# Shaping a minibinder for a GNAT-family N-acetylglutamate synthase

The target is an N-acetylglutamate synthase of the GNAT family, or possibly one domain of it.

Target sequence: MIIRRASDDDAEALTALITAAYAPYQHLGLPPVAEGVADDITRHYVWVAEVAGVVRGGIVLIMSGDAYIANLAVHPDAGGQGIGSALISKACDLARCAGFEEIGLATHVGMTETQAFYRRLGWIETGHEGLRAYFKKDL

Starting binder sequence: MSEEERREKLDRVGDEAAEYAEEMEERSGGRLSAEEIRSLMIEYAERAWDYMEEGMEFSDAKVLAREEIEEARR

Folding the sequences together gives this model.
Amino acid sequence: MIIRRASDDDAEALTALITAAYAPYQHLGLPPVAEGVADDITRHYVWVAEVAGVVRGGIVLIMSGDAYIANLAVHPDAGGQGIGSALISKACDLARCAGFEEIGLATHVGMTETQAFYRRLGWIETGHEGLRAYFKKDL
Amino acid sequence: MSEEERREKLDRVGDEAAEYAEEMEERSGGRLSAEEIRSLMIEYAERAWDYMEEGMEFSDAKVLAREEIEEARR
């Protein structure tokens, strides 16, 4: 598995990957999570995980203010290979290098498996507002 | 590598990234915003850490990271 900075050439593959990863959750009324990927690659810190030359995961880290993970997606066919945890570790490493003492994220309250995943990685729920659950991790 | 050793190496990269950003701020005559300084730190740290994760020594990784950023900014 190779984790590398995304380029504009990755925008189409990453958009498809995000769409596939969120397809089971369409009923939750999520924001358009797969829109603006090319813009994210330009404006923020985006990495992809390649497995055997194929992009199987991606993460969007924003550090223009506080550090937070704006999106994390792993292709459903590539689950259970540690891709999500490796992408999070990358984001956390860079946020620490940039001087942040904590990193945050938000996820939908209905995505209970995702919340369990973050808890297993040592993230702590800090609250919720409406349909969003907020988590943080000390760096 | 142990978690303690990993953390120590990350902290060294972070310190060097901060020094590089301060140098660039001085060369610009103080014209870089806080966001631009942070962006330079992150660009540097990402490049240097990637090399070190591949097994490069810190002293070499920091030189290559600086060279790549300066080449990209020409």
């Amino acid at each position: 598995m190779i984790i590398r900075r995304a380029s504009d050439d990755d925008a189409e593959a990453l958009t498809a990957l995000i769409t596939a990863a969120y397809a089971p959750y369409q009923h939750l009324g999520l924001p358009p999570v797969a829109e603006g990927v090319a813009d994210d690659i330009t404006r923020h810190y985006v990495w992809v995980a390649e497995v055997a030359g194929v992009v199987r995961g991606g993460i969007v880290l924003i550090m223009s203010g506080d550090a937070y993970i704006a999106n994390l997606a792993v292709h459903p066919d590539a689950g259970g290979q540690g891709i999500g945890s490796a992408l999070i570790s990358k984001a956390c490493d860079l946020a620490r290098c940039a001087g942040f003492e904590e990193i945050g994220l938000a996820t939908h309250v209905g995505m209970t498996e995702t919340q369990a995943f973050y808890r297993r990685l040592g993230w702590i729920e800090t609250g919720h507002e409406g349909l969003r659950a907020y988590f943080k991790k000390d760096l | 590598m142990s978690e303690e050793e990993r953390r120590e190496k990350l902290d060294r990269v972070g310190d060097e990234a901060a020094e590089y950003a301060e140098e660039m701020e001085e060369r610009s005559g103080g014209r870089l915003s806080a966001e631009e300084i942070r962006s330079l730190m992150i660009e540097y740290a990402e490049r240097a850490w990637d090399y070190m994760e591949e097994g490069m020594e810190f002293s070499d990784a920091k030189v290559l990271a600086r060279e790549e950023i300066e080449e990209a900014r020409r």

Every structure and every effect on binding described here comes from computation, so each is an informed guess and none has been measured.

## Where the two binder helices meet target C97

What is L10Q likely to do to binding? Probably very little. L10, on the binder's first helix, lies against D93, R96 and C97 on a target helix. Glutamine keeps touching R96 and C97, and its amide forms a hydrogen bond to D93. Binder I42 and W49 gain some packing nearby, while binder E46 loses some against target R5. The exchange seems to come out even, and the starting design remains the incumbent, the best design so far.

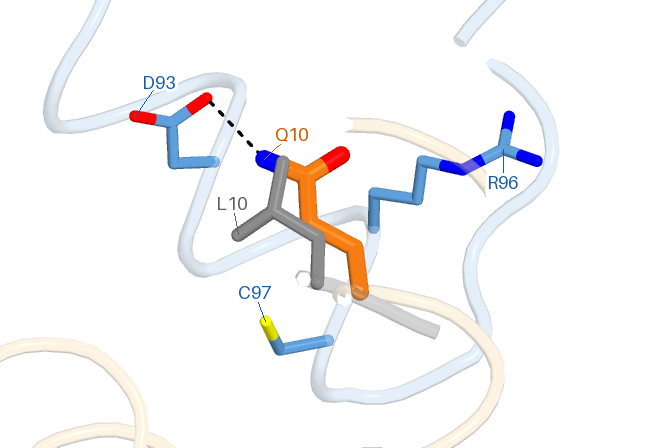
L10Q beside target D93, R96 and C97, with the old side chain in gray, the new one in orange and the target's residues in blue. The close-ups each come from a single predicted structure, whose polar contacts are dashed; the text counts only contacts that most of the models share.

Which better describes the M41R variant, a stronger binder than the incumbent or a weaker one? A much stronger one, according to the prediction. M41, on the binder's second helix, simply rests on target A98. Arginine keeps that contact and adds a hydrogen bond to the backbone of target C97, while binder I42 settles against target L94.

The target helix ends here, and the last turn of a helix has backbone carbonyls with no partner further along the chain. A long, positively charged hydrogen bond donor suits such a spot, which may explain the gain. M41R is carried forward.

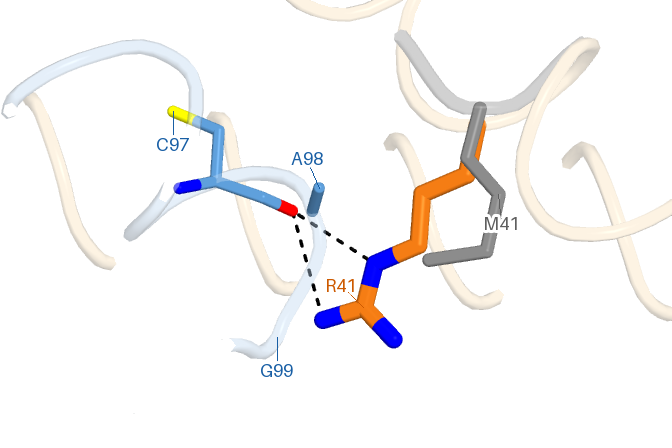
M41R with target C97, A98 and G99.

## The target's strands around R5

It's a basic question, but what does E46T do to affinity? It is predicted to leave it about where it was. E46, on the binder's second helix, forms a salt bridge with target R5, hydrogen bonds to W47, and leans on W47 and L94. Threonine is short and uncharged, and it only touches target Y45 and L94.

Binder E43, however, takes over the salt bridge to R5 and hydrogen bonds to target Y45. That substitute may be why the change costs so little, even though binder R41 also loses its contacts with C97 and A98. The incumbent keeps E46.

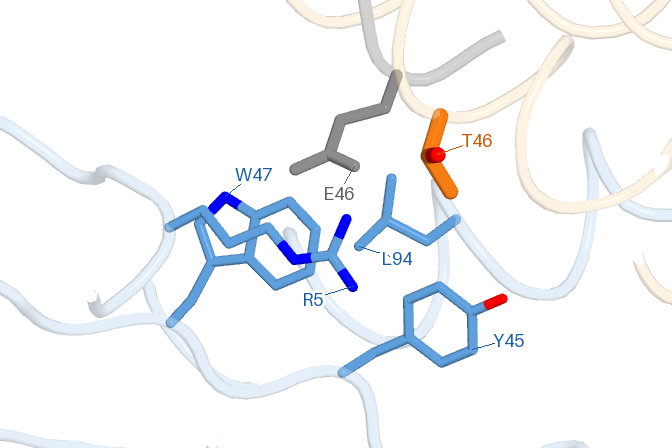
E46T among target R5, Y45, W47 and L94.

## The first helix and the target's D93 to C97 stretch

Does G14F affect how the binder holds the target? Not appreciably, in the model. G14, on the binder's first helix, hardly reaches target C97, whereas phenylalanine spreads over D93, R96 and C97. At the same time binder L10 loses its contacts with D93 and C97, so the ring may mostly be taking over surface that was already covered. The change is not kept.

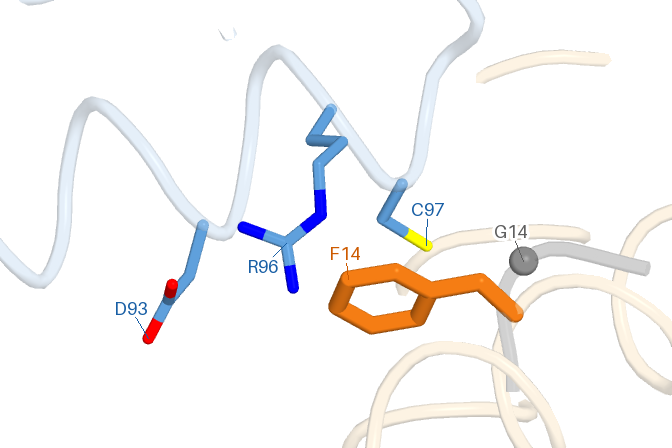
G14F next to target D93, R96 and C97.

Set G14A against the incumbent: which binds more strongly? Their predicted binding looks equivalent. Alanine generally suits a helix better than glycine, and here its methyl group meets target C97, as does binder W49. But the hydrogen bonds from binder R41 to the C97 backbone and from binder E46 to target W47 disappear. Gains and losses may cancel, and glycine stays.

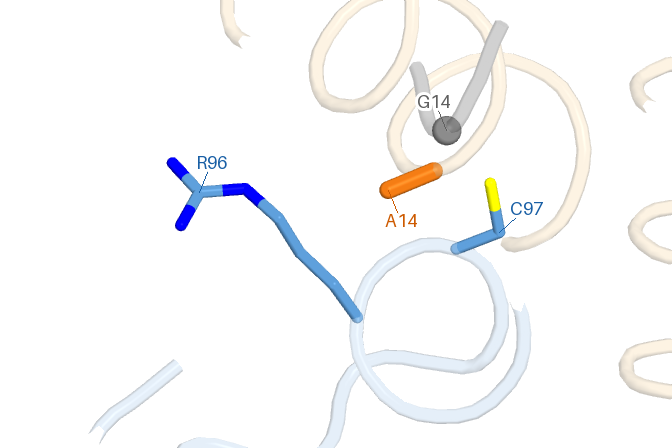
G14A near target R96 and C97.

What is L10Q likely to do now that the binder carries R41? Likely enhance binding. Where leucine only lay against target D93, R96 and C97, glutamine hydrogen bonds to D93 and R96 while still touching R96 and C97. An amide can both donate and accept, which suits a position between an acid and a base.

The bond to R96 was absent in the first round and could account for the different outcome. The contacts don't settle it, though, since binder R41 loses its hold on C97 and A98 in this model. A change that is neutral in one sequence can evidently matter in another. L10Q joins M41R in the incumbent.

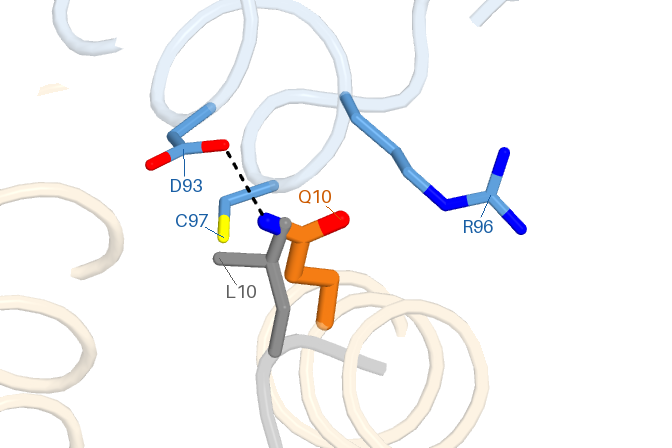
L10Q in the R41 background, with target D93, R96 and C97.

## Further along the first helix

Is the S28A variant a stronger binder than the incumbent, or a weaker one? Neither, as modelled. Position 28 is on the binder's first helix, and neither serine nor alanine there makes a lasting contact with the target. With the interface offering no reason to prefer either, S28 stays.

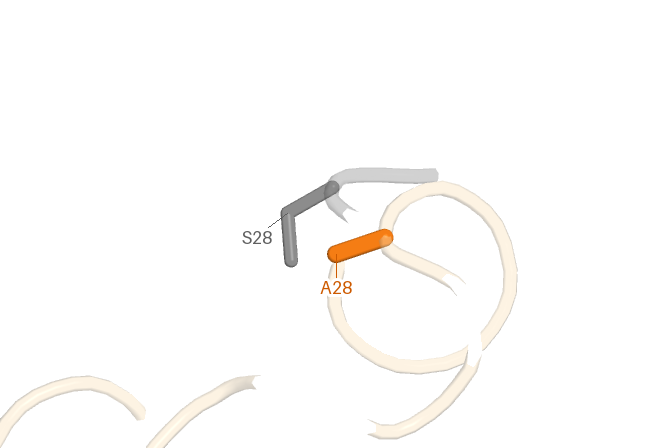
S28A, with no target residue close enough to be drawn.

What does G14R do to affinity for the target? It is expected to raise it. Glycine only grazed target C97, but arginine lies along it and extends to G99, in the loop just past the target helix. Binder A45 also comes into contact with target A98.

The new side chain brings a positive charge close to target R96, normally a drawback. Its length and flexibility may let it cover the end of the helix while its charged tip stays in water. Neither phenylalanine nor alanine reached G99, although both were tried before Q10 was in place. The incumbent now carries L10Q + G14R + M41R.

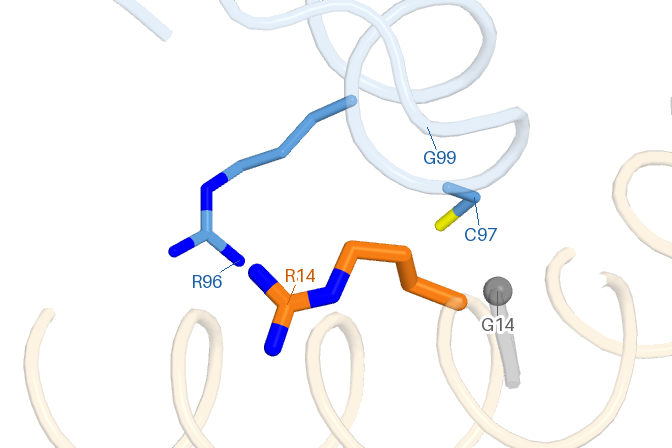
G14R alongside target R96, C97 and G99.

## Facing target D93

Does the reversion Q10L affect binding? It seems to, and predicted binding weakens. In the incumbent, binder Q10 hydrogen bonds to target D93 and touches C97. Leucine covers D93, R96 and C97 but cannot make that bond, and binder A45 slips off target A98. A greasy side chain probably does less for these charged neighbours than an amide does. Q10 is retained.

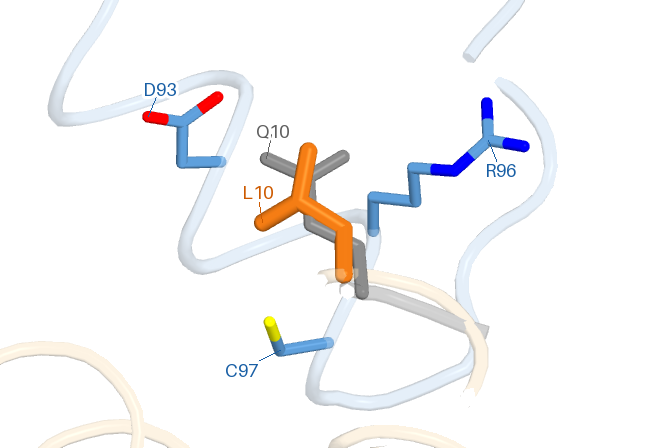
Q10L with target D93, R96 and C97.

Between Q10Y and the incumbent, which binds more strongly? The incumbent, by a wide predicted margin. With tyrosine, the model cannot place the binder on the target reliably, so there are no new contacts to interpret. A large, rigid ring may not fit where glutamine reaches D93 and rests on C97, but that is conjecture. The change is dropped.

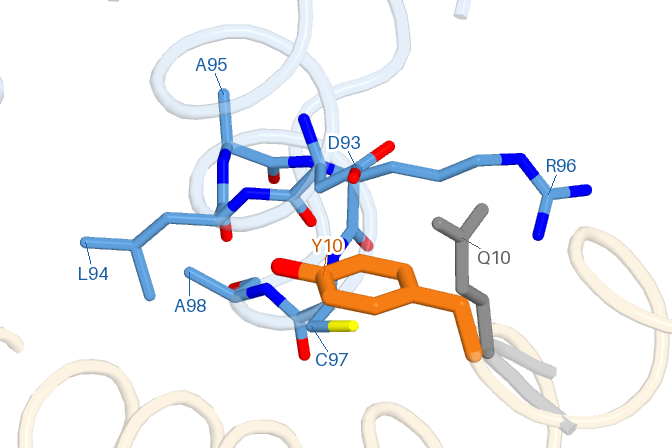
Q10Y laid onto the earlier design's pose, beside target residues D93 through A98.

## The target's loop at M63 and S64

What is R38L likely to do to binding? Likely nothing much. R38, on the binder's second helix, hydrogen bonds to the backbone of target S64. Leucine gives that up and nestles against target F100, a natural partner for a hydrophobic side chain. The two ways of touching the target appear to be worth about the same, and the incumbent keeps R38.

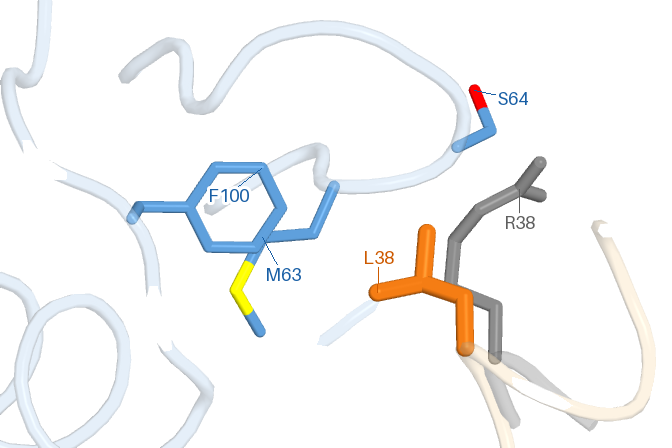
R38L near target M63, S64 and F100.

## Along the target helix, from D93 to the G99 loop

Does Q10N make a stronger binder than the incumbent, or a weaker one? The prediction is a weaker one. Asparagine has the same amide as glutamine on a chain one carbon shorter. It touches target R96 and C97 but makes no hydrogen bond to D93, which suggests that reach matters along with chemistry. Binder W49 bonds to D93 instead, while binder I42 and E46 lose packing against target L94 and R5, respectively. Glutamine stays.

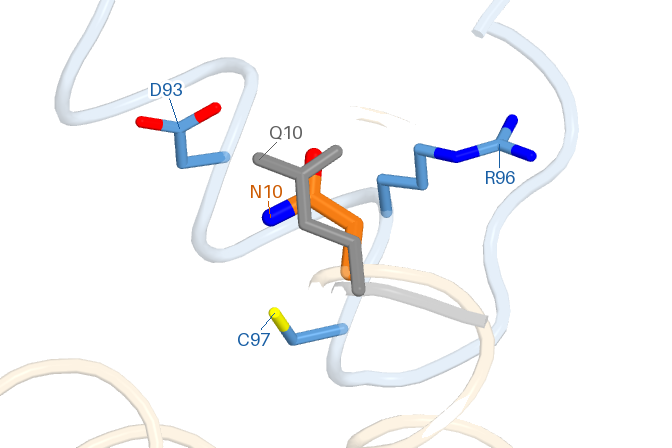
Q10N beside target D93, R96 and C97.

What does R14I do to affinity? It sharply reduces it, in the prediction. Isoleucine removes the positive charge near target R96 and touches R96 and C97, but it lacks arginine's contact with G99. The whole binder also shifts. Its Q10 and V13 come away from C97, and its R38 trades the backbone of target S64 for that of M63.

Bulk alone is an unlikely cause, since phenylalanine was tolerated here in an earlier design. Isoleucine branches right next to the backbone, which may make it awkward to fit against the target helix. R14 is kept.

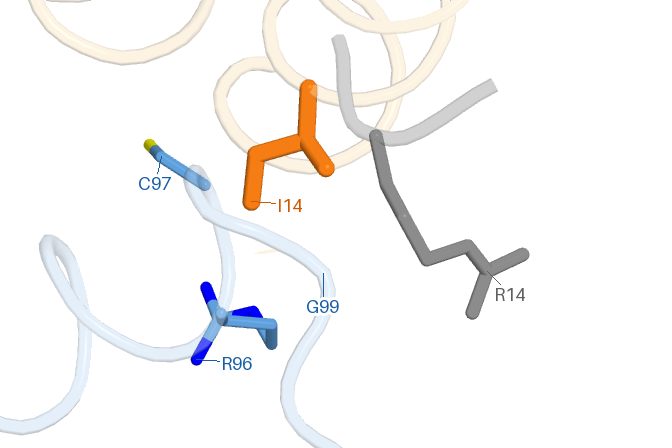
R14I with target R96, C97 and G99.

Does Q10M affect how the binder binds? It appears to, with weaker binding predicted. Methionine is about as long as glutamine and lies over target D93, R96 and C97, but it has no donor for D93. Binder A45 and W49 also lose contact with target A98 and D93, respectively. Taken with asparagine, this suggests that position 10 needs the length and the amide together, so Q10 remains.

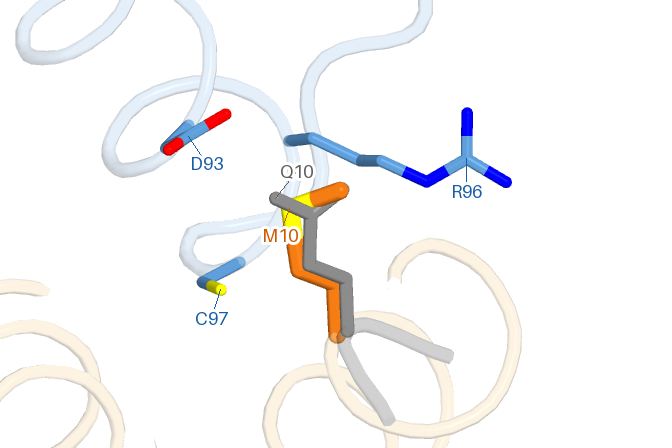
Q10M against target D93, R96 and C97.

Compare R7K with the incumbent: which binds more strongly? The model finds little between them. R7, early in the binder's first helix, lies against target R96 despite their like charges, and makes a hydrogen bond with it that involves the backbone. Lysine keeps the packing and the charge but loses the bond, which therefore seems dispensable. The incumbent is unchanged.

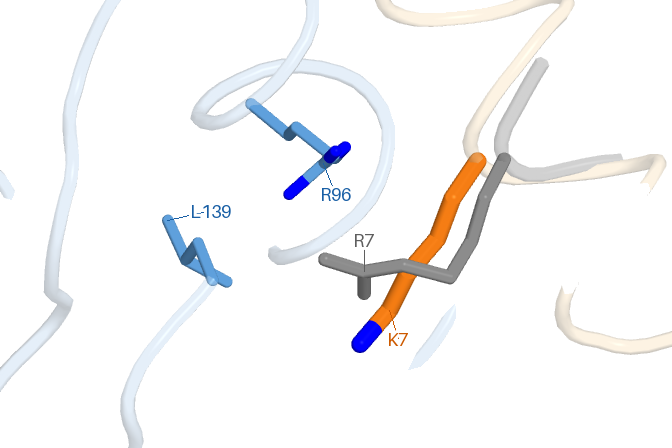
R7K near target R96 and L139.

What is the reversion R41M likely to do to binding? Likely diminish it greatly. In the incumbent, binder R41 hydrogen bonds to the backbone of target A98. Methionine cannot do so and only brushes that residue, and binder A45 loses its contact with A98 too. This mirrors the second round and supports the idea that the end of the target helix favors a long donor, even though the backbone partner varies between models. R41 stays.

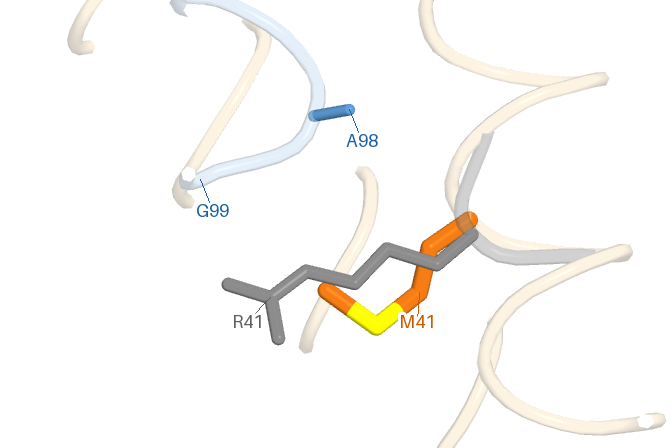
R41M beside target A98 and G99.

## What this target wants from a binder

The best design overall is the start with L10Q + G14R + M41R. It is predicted to bind far better than the starting design, and its modelled interface is a confident one.

Final binder sequence: MSEEERREKQDRVRDEAAEYAEEMEERSGGRLSAEEIRSLRIEYAERAWDYMEEGMEFSDAKVLAREEIEEARR

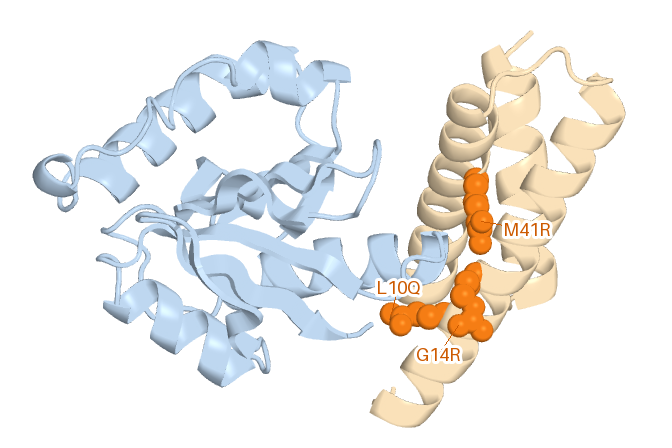
The whole final complex, with the target in pale blue, the binder in pale orange and the side chains changed by L10Q + G14R + M41R as orange spheres.

The predictions favor a binder that closes around the end of the target helix running from S89 to A98, using long polar side chains. Binder position 41 has the clearest effect, favoring an arginine that can hydrogen bond to the target backbone at C97 or A98. Position 10 favors glutamine, which reaches target D93 with its amide. Position 14 favors arginine lying over target C97 and G99, even with R96 nearby.

Around these, binder V13, I42, A45 and W49 supply the packing, mainly against target L94, C97 and A98. Salt bridges join binder R6 to target D93, D11 to R96, E46 to R5, and both D50 and E53 to K90. Of these supporting residues only E46 was varied, so the importance of the rest is inferred from structure alone. There appears to be latitude at binder positions 7, 28, 38 and 46, though at 46 it may depend on E43 stepping in.

The predictions argue most strongly against methionine at binder position 41, tyrosine at 10 and isoleucine at 14. With both arginines in place, they also disfavor leucine, methionine and the shorter asparagine at 10. At these three positions, hydrophobic contact alone is never predicted to improve binding, and the favored side chains combine reach with a polar tip.